User: The target is a polysaccharide pyruvyl transferase family protein from Enterococcus faecium.

Target sequence: MKIGISTIVDYYNYGNRLQNYALQQVLYGMGHEVETIRNYYQNKSSNPSNKIYRVSLEIKNGTFISKIKNRRRNKRRQQKFIEFTRQNISETEYLINANTKDEELKNIGNKFDAFIIGSDKVWNYTFLRFSEFDFVTYSNRPKISYAASFGVSNIEESLKDLYRHGLTEIDYISVRVEAGNKIVKDLIGVNPPVVLDPTMLLTVNEWKILTKNSALHIQQNYVVTYFLGDMTSEYLSYIKSYVRKKI

Starting nanobody, numbered sequentially along the chain like the target: QVQLQESGGGLVQPGGSLRLSCAASGFTSPPKWMSWVRQAPGEGREWVSRIWSPIGSIYYADSVKGRFTIARDNVKNTLYLLMDSLKSDDTAVYYCARSNVYNVHIEALQYWGQGTQVTVSS

Structure prediction before any mutation:
């Protein structure tokens, strides 16, 4: 099957790149053709007063100068994640965002046989990149949420209709944490399973292949450190016990 | 040339009423996300009211709930804000704003009008 992955692709952090890669590799191992759908935020305002407001707020808060000074470092860092993605993740040529026309969205939605939505914080409405497209609302093809998370414990009242609409259109829902299970149950009355993050699905040897070829120079111990940053205390204790026995 | 033009602002006494209008032109599709945002002097921008067209969901800020009504006329391509029982705290520039996608972040809204001043003073 040809499967579209709908996930965070903002090119700024290891976590979203590694979970994207892991989900891709699992689907490849099942014999599927896979592409990650590019969907990063672009701030394009036609009204100059909005730009003036944002700059004035940054000056008032003292962040304007800091943003200018950090621009080179951020660009160099972003290039490393873009290069990692180019080398390791099959992405679409096109971008989906607020500027994408409805007829183009329909055409994109028809290019895939199914969609996988996830994982870490894909449905976090506090992110500027978030929109109804993170529920793949532009396609009626089969949709699965794998280990998706909201990154919040409650959904604002003003958003509940959007979330209810988006979640109802997903054929099979799984979430990453118990807080996400509660949100889904409260909004649509479904009790989704809590499942492991995609990064837990690859073996050490599969991760070694990535570190051998990666431009980011991922160390062997990074995989363990990344999991510790995203795990509950229960999983942390299990991992420490397992490593102790094997060493 | 996508344009949004607000009108109907002005000076009004406390307890008075106003109707703001936002005429839209240059759009080829029905709006998916329509809103009113206000900015008081020296303050940040804040949501007043918004409509998400696919299912007709309407939101009001707690400070205006029960006093303000958002309405639309799809034939005239016009958005309204009906403002009753006005208070001095409602003094602000009122903006009409639209987006092709739903987003709760004011800074993510794509299209903005120039704003219309509302002043509530005795």
């Amino acid at each position: 099957m040809k499967i579209g992955i709908s996930t965070i692709v903002d090119y700024y952090n290891y976590g979203n790149r590694l979970q994207n890669y892991a989900l891709q590799q699992v689907l490849y191992g099942m014999g599927h053709e896979v592409e990650t759908i590019r969907n990063y935020y672009q701030n394009k305002s036609s009204n100059p007063s909005n730009k003036i407001y944002r700059v004035s707020l940054e000056i008032k808060n003292g962040t304007f100068i800091s943003k200018i000074k950090n621009r080179r470092r951020n660009k160099r860092r972003q290039q490393k994640f873009i290069e990692f993605t180019r080398q390791n993740i099959s992405e679409t040529e096109y971008l989906i965002n607020a500027n994408t026309k409805d007829e183009e969205l329909k055409n994109i939605g028809n290019k895939f046989d199914a969609f996988i939505i996830g994982s870490d914080k894909v449905w976090n409405y506090t992110f500027l990149r978030f929109s109804e497209f993170d529920f793949v609302t532009y396609s009626n093809r089969p949709k699965i949420s794998y280990a998706a998370s909201f990154g919040v414990s409650n959904i604002e009242e003003s958003l509940k209709d959007l979330y209810r609409h988006g979640l109802t259109e997903i054929d099979y829902i799984s979430v990453r944490v118990e807080a996400g299970n509660k949100i889904v149950k409260d909004l649509i009355g479904v009790n989704p399973p809590v499942v492991l993050d995609p990064t837990m699905l690859l073996t050490v040897n599969e991760w070694k292949i990535l570190t051998k070829n990666s431009a980011l120079h991922i160390q062997q111990n990074y995989v363990v450190t990344y999991f510790l940053g995203d795990m509950t205390s229960e999983y942390l204790s299990y991992i420490k016990s397992y490593v102790r026995k094997k060493i | 040339q996508v344009q949004l033009q607000e009108s109907g602002g002005g000076l009004v006494q406390p307890g008075g009423s106003l109707r703001l209008s936002c005429a839209a032109s240059g759009f080829t599709s029905p709006p998916k996300w329509m809103s009113w945002v206000r900015q008081a002097p020296g303050e940040g921008r804040e949501w007043v009211s918004r409509i998400w067209s696919p299912i007709g969901s309407i939101y009001y800020a707690d400070s205006v709930k029960g006093r303000f009504t958002i309405a639309r006329d799809n034939v005239k391509n016009t958005l309204y804000l009906l403002m009753d029982s006005l208070k001095s705290d409602d003094t602000a520039v009122y903006y009409c704003a639209r987006s092709n996608v739903y987003n709760v972040h004011i800074e993510a809204l794509q299209y903005w009008g120039q704003g219309t001043q509302v002043t509530v003073s005795s």

Advisor: All structures and outcomes here are computed predictions, not measurements.

User: What happens with isoleucine in place of Tyr102 and glycine in place of Ala108, in the binder's CDR3?

Advisor: Predicted binding is far weaker, so the starting design remains the template. Tyr102 lies against target Leu159 and Leu162, and Ala108 against target Tyr41. Both mutations shrink these side chains, which may cost packing, but the variant has no reliable pose to inspect.

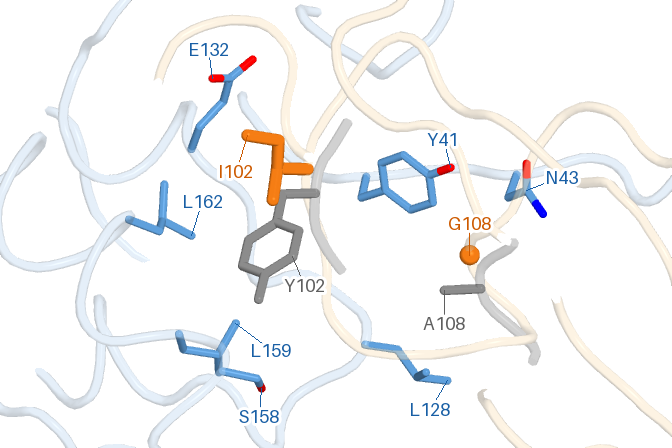
Isoleucine at 102 and glycine at 108 near target Tyr41, Glu132 and Leu162, with old side chains gray, new ones orange and target residues blue. These views use one predicted model apiece and draw its polar contacts as dashes; the text goes by what most predictions agree on, which may be fewer bonds.

User: And arginine in place of Val101, again with isoleucine in place of Tyr102?

Advisor: This falls far behind in the prediction and is dropped. Val101 nestles among target Ala98, Ser131, Glu132 and Phe133, where a long, charged arginine may not fit. Without a dependable pose, that is only an inference.

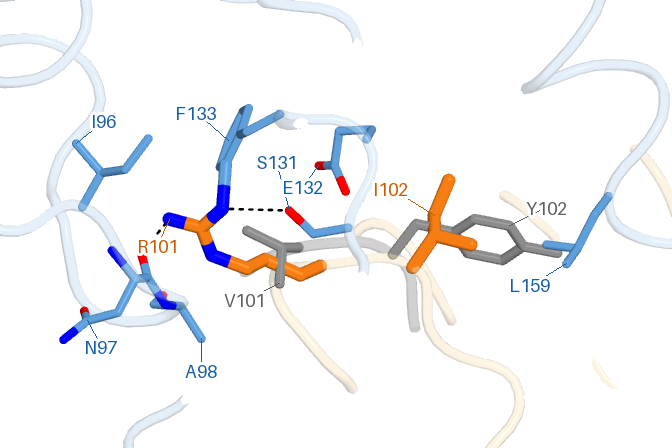
Arginine at 101 and isoleucine at 102 near target Ala98, Glu132 and Phe133.

User: What about tyrosine in place of Arg50 and leucine in place of Tyr102?

Advisor: The modelled interaction gets much weaker, and the template stays. Arg50, in CDR2, hydrogen-bonds to target Ser158. Losing that bond or altering the packing at 102 could be responsible, though the variant cannot be placed with confidence.

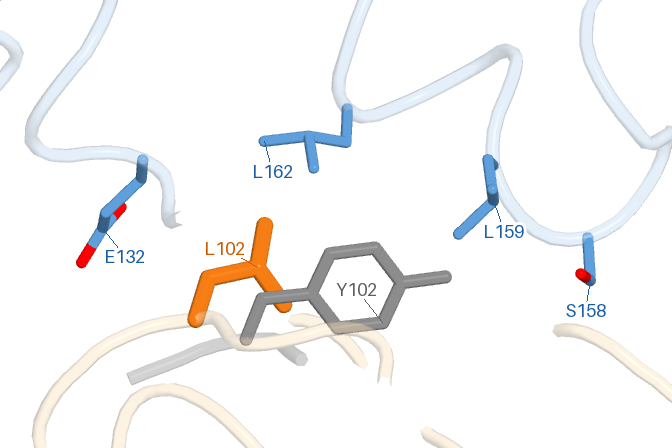
Leucine at 102 near target Glu132, Leu159 and Leu162.

User: How does asparagine in place of Lys32 fare, with tyrosine in place of Leu109?

Advisor: Predicted binding is much weaker, with no trustworthy pose, so neither is kept. Lys32, in CDR1, forms a salt bridge with target Asp102 that neutral asparagine cannot reproduce. Leu109 only grazes target Ser45, but extra bulk there may also matter.

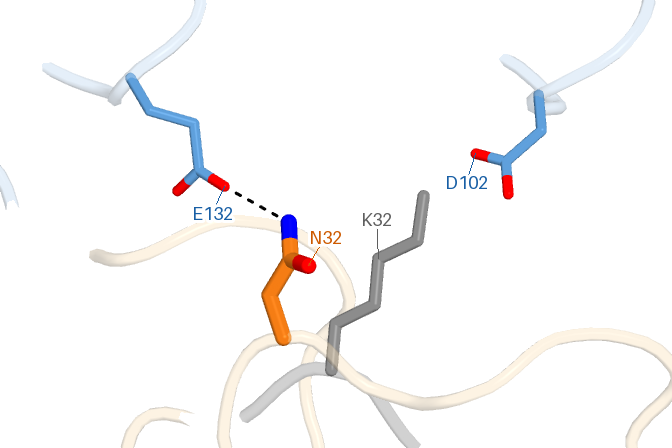
Asparagine at 32 near target Asp102 and Glu132.

User: What about threonine in place of Ser53, with isoleucine in place of Tyr102?

Advisor: This comes out ahead in the prediction and becomes the template. Ile102 keeps the backbone hydrogen bond to target Glu132 and the packing against Leu162, giving up Leu159. Neither residue at 53 steadily touches the target. Binder Tyr59 gains contacts with target Glu157 and Asp161, while binder Trp52 leaves target His165. Isoleucine is evidently acceptable here, which casts suspicion on its earlier partners, unless Thr53 is compensating for it.

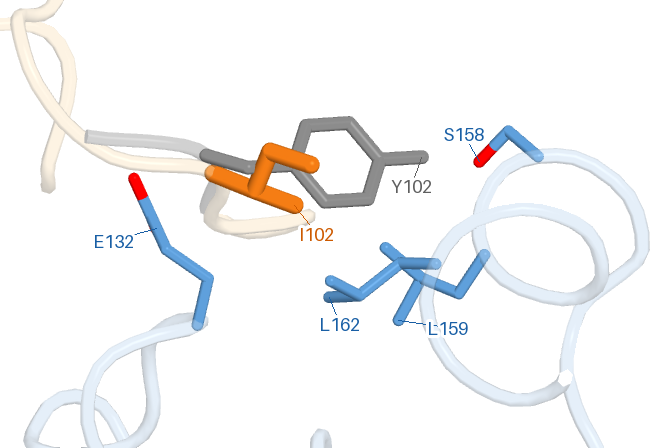
Isoleucine at 102 near target Glu132, Leu159 and Leu162.

User: What does asparagine in place of Lys32 do alongside aspartate in place of Glu107?

Advisor: The modelled interaction gets far weaker, and the pair is discarded. Glu107 rests against target Leu128, which the shorter aspartate might not reach, but no reliable pose emerges. Both steps with Asn32 fare badly, suggesting that the lysine matters, although neither isolates it.

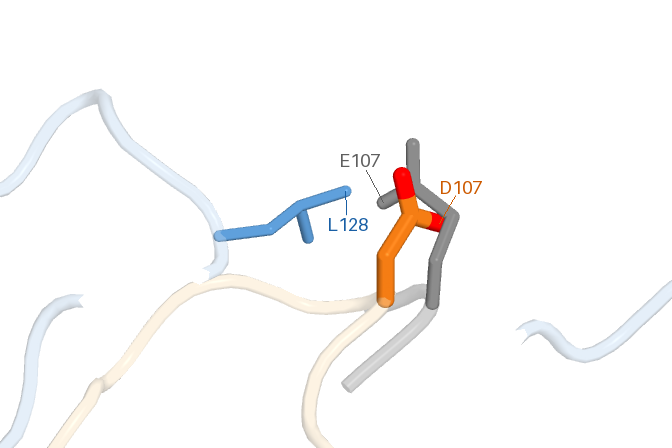
Aspartate at 107 near target Leu128, with the variant laid onto the earlier design's pose.

User: And serine in place of Pro54, with aspartate in place of Gly56?

Advisor: Predicted binding is stronger, and both are carried forward. Neither CDR2 position has a lasting target contact before or after, so the effect may come through loop shape, which proline and glycine strongly influence. Binder Lys32 switches its salt bridge from target Asp102 to Glu132, and binder Ser57 loses packing against target Asp161.

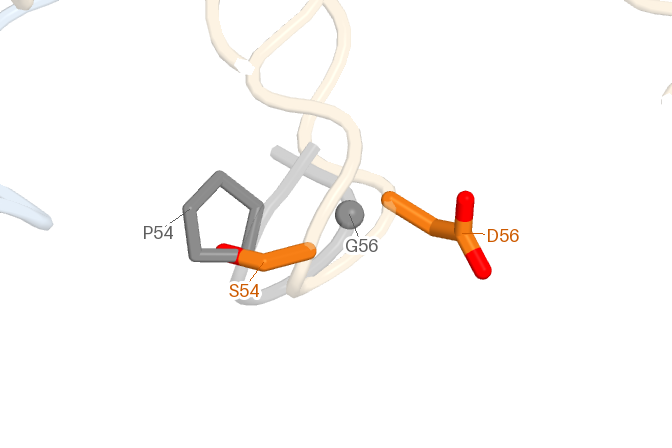
Serine at 54 and aspartate at 56, with no target residue close enough to draw.

User: What follows from leucine in place of Trp52 and asparagine in place of His105?

Advisor: The variant lands far behind in the prediction and is set aside. Leu52 keeps tryptophan's contact with target Leu162 but loses Asp161. His105 hydrogen-bonds to the backbone of target Tyr125 and Thr126 and lies against Thr126 and Leu128, whereas asparagine holds none of these. The pose also shifts, so either ring may help seat the binder.

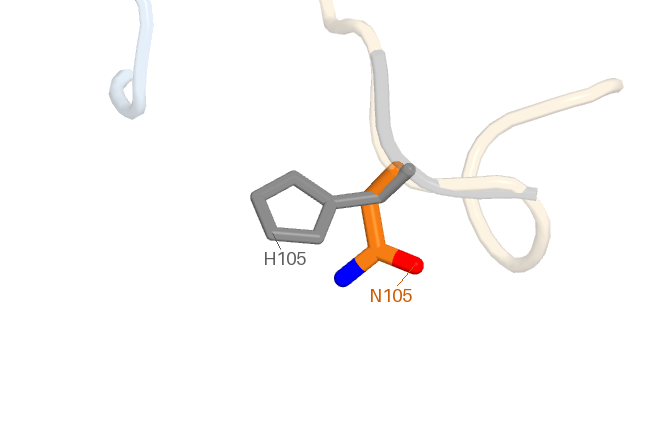
Asparagine at 105, with the old binder laid onto the new pose and no target residue near enough to draw.

User: How about leucine in place of Trp33 and valine in place of Met34, in CDR1?

Advisor: The modelled interaction gets stronger, making this the template. Trp33 only brushes target Ser158, and Met34 and both replacements make no steady contact, so the benefit looks indirect. Binder Trp52 gains target Leu159, and binder Ile55 gains target His165. Binder Arg50 loses a salt bridge with target Glu156 and moves its hydrogen bond to the Ser158 backbone, while binder Tyr59 loses its bond to target Asp161.

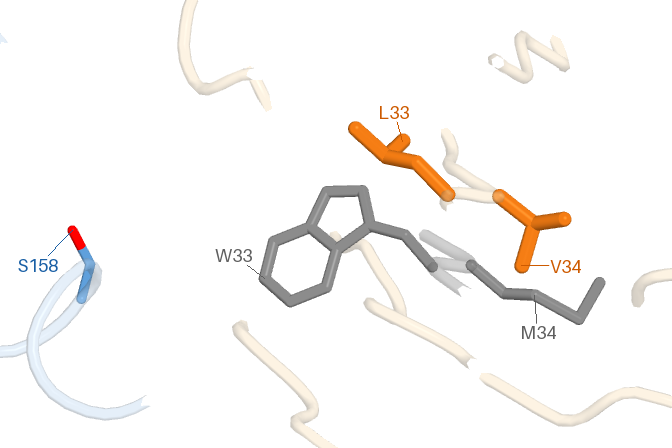
Leucine at 33 and valine at 34, shown with target Ser158.

User: What about isoleucine in place of Asn103 and tyrosine in place of Leu109?

Advisor: Predicted binding is weaker, so the template stands. Asn103 skims target Phe130 and Ser131, whereas isoleucine settles against target Tyr41. Position 109 stays peripheral. Binder Val104 gains target Tyr125, but binder Val101 loses target Ala98, which may outweigh the new packing.

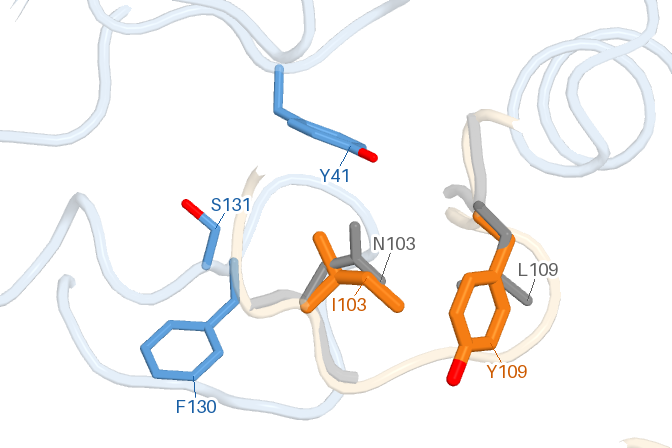
Isoleucine at 103 and tyrosine at 109, shown with target Tyr41, Phe130 and Ser131.

User: And leucine in place of both Ile102 and Ala108?

Advisor: That comes out far behind in the prediction and is not kept. Leu102 retains isoleucine's contacts with target Glu132 and Leu162. Ala108 hardly reaches target Tyr41, while Leu108 meets Tyr41, Asn43 and Leu128 and adds a backbone hydrogen bond. The contacts do not explain the loss.

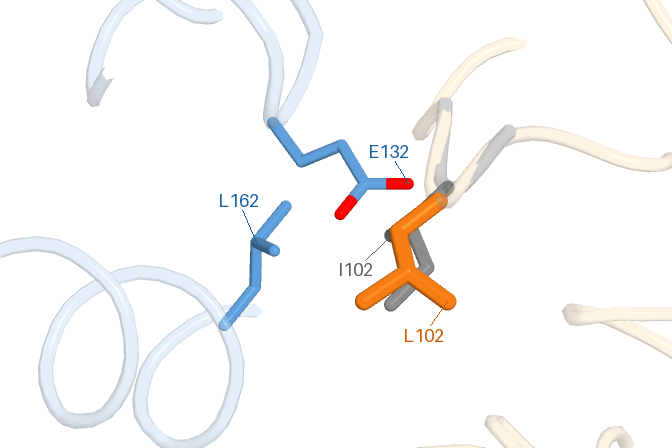
Leucine at 102 beside target Glu132 and Leu162.

User: What happens with tryptophan in place of Arg50 and lysine in place of Ile102?

Advisor: Predicted binding is far weaker, leaving the template unchanged. Trp50 leans on target Ser158 without arginine's hydrogen bond. Lys102 keeps the existing contacts but forms no salt bridge with target Glu132, and its charge may sit poorly beside target Leu162. Binder Trp52 also trades target Leu159 for His165, and binder Glu107 loses its backbone bond to target Asn43.

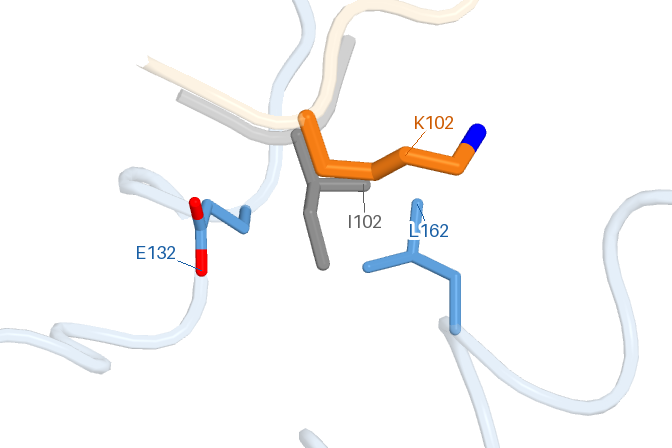
Lysine at 102 beside target Glu132 and Leu162.

User: How about tryptophan in place of Ile55 and glycine in place of His105?

Advisor: The modelled interaction gets much weaker, no dependable pose emerges, and both are dropped. Tryptophan may crowd the spot where Ile55 meets target Asp161 and His165. Glycine removes the ring that lies against target Thr126 and Leu128, again suggesting that His105 matters.

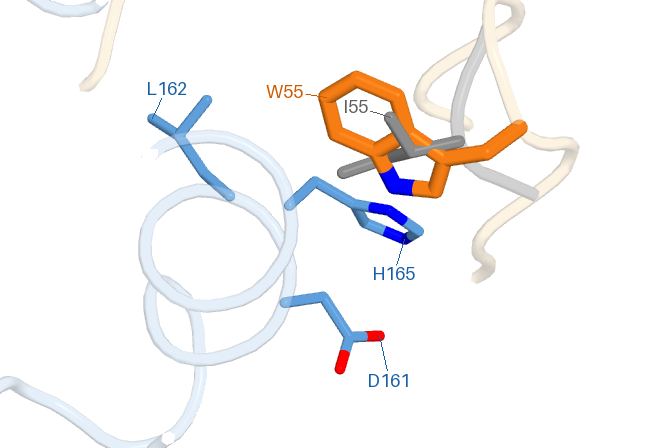
Tryptophan at 55 near target Asp161, Leu162 and His165.

User: And leucine in place of both Arg50 and Ile55?

Advisor: The prediction puts this far behind, so the template holds. Leu55 keeps target Asp161 and His165 and adds Leu162, which binder Trp52 loses. Leu50 has no steady contact, giving up arginine's bond to the target Ser158 backbone. Either loss could contribute.

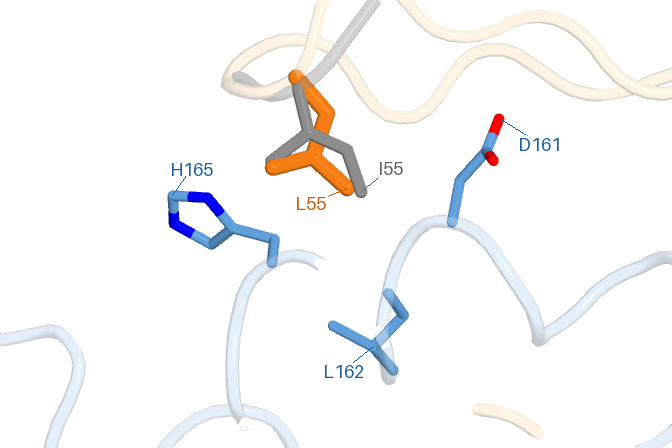
Leucine at 55 beside target Asp161, Leu162 and His165.

User: What about histidine in place of Tyr59 and phenylalanine in place of Ala108?

Advisor: Predicted binding is weaker, and neither is adopted. His59 rests on target Ser158 as tyrosine does. Phe108 reaches target Tyr41, Asn43 and Leu128, and binder Val101 and Asn103 also gain target Tyr41. As with leucine at 108, added contact accompanies a worse result, for no evident reason.

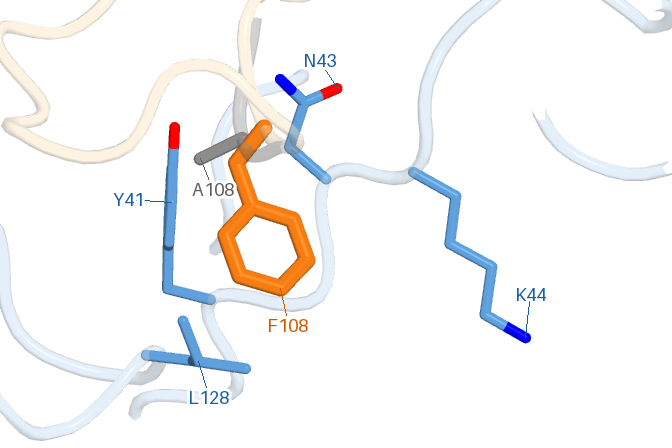
Phenylalanine at 108 near target Tyr41, Asn43 and Leu128.

User: What of restoring methionine in place of Val34 and tyrosine in place of Ile102?

Advisor: The modelled interaction gets far weaker, so Val34 and Ile102 stay. Position 34 still has no steady contact. Tyr102 keeps isoleucine's contacts and adds a hydrogen bond to target Asp161, but binder Trp52 trades target Leu159 for His165, and binder Val104 loses target Phe130. The larger ring may disturb its neighbours, though its effect cannot be separated from methionine's.

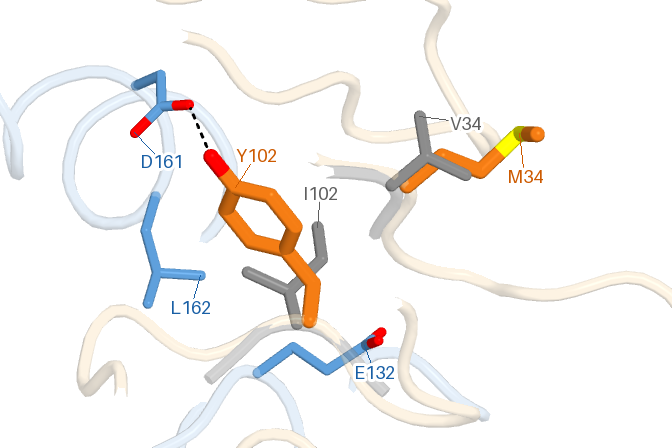
Tyrosine at 102 and methionine at 34, shown with target Glu132, Asp161 and Leu162.

User: Which design is best overall?

Advisor: The template carrying Leu33, Val34, Thr53, Ser54, Asp56 and Ile102 comes out far ahead of the start in the prediction, with a confidently modelled interface.

Its sequence: QVQLQESGGGLVQPGGSLRLSCAASGFTSPPKLVSWVRQAPGEGREWVSRIWTSIDSIYYADSVKGRFTIARDNVKNTLYLLMDSLKSDDTAVYYCARSNVINVHIEALQYWGQGTQVTVSS

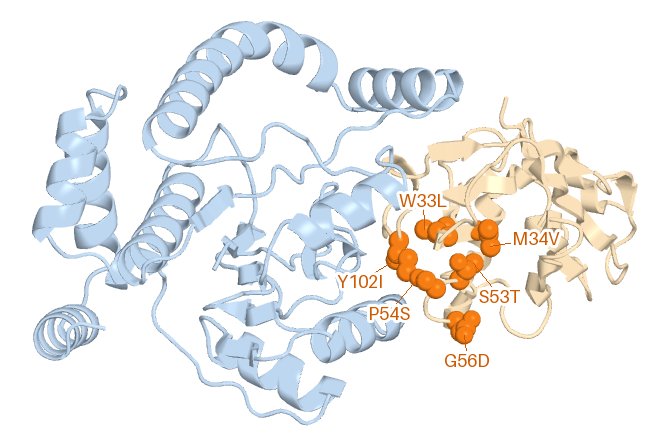
The final complex, with the target pale blue, the binder pale orange and side chains that differ from the start as orange spheres.

User: What does this target want from a binder?

Advisor: In CDR3, the predictions favor compact, branched hydrophobic side chains: Val101 against target Ala98 and Phe133, and Ile102 against target Leu162, with its backbone bonded to Glu132. Binder Val104 covers target Phe130 and Leu159, binder His105 offers a hydrogen-bonding ring to the target's Tyr125 to Leu128 loop, and binder Gln110 bonds to target Ala98 and Asn99.

Along the target helix from Ser158 to His165, they favor hydrogen bonds from binder Arg50 and Ser57 and packing from Trp52, Ile55 and Tyr59. Binder Lys32 supplies a positive partner for target Glu132. Every improving step includes mutations at positions without steady target contact, so such supporting sites deserve attention.

The predictions disfavor pairs that replace binder Lys32, Arg50 or His105, put a positive charge at 101 or 102, use leucine at 102, or add bulk at 108 or 109. Because the mutations come in pairs, these single-position lessons remain inferences, and extra contacts alone do not ensure stronger predicted binding.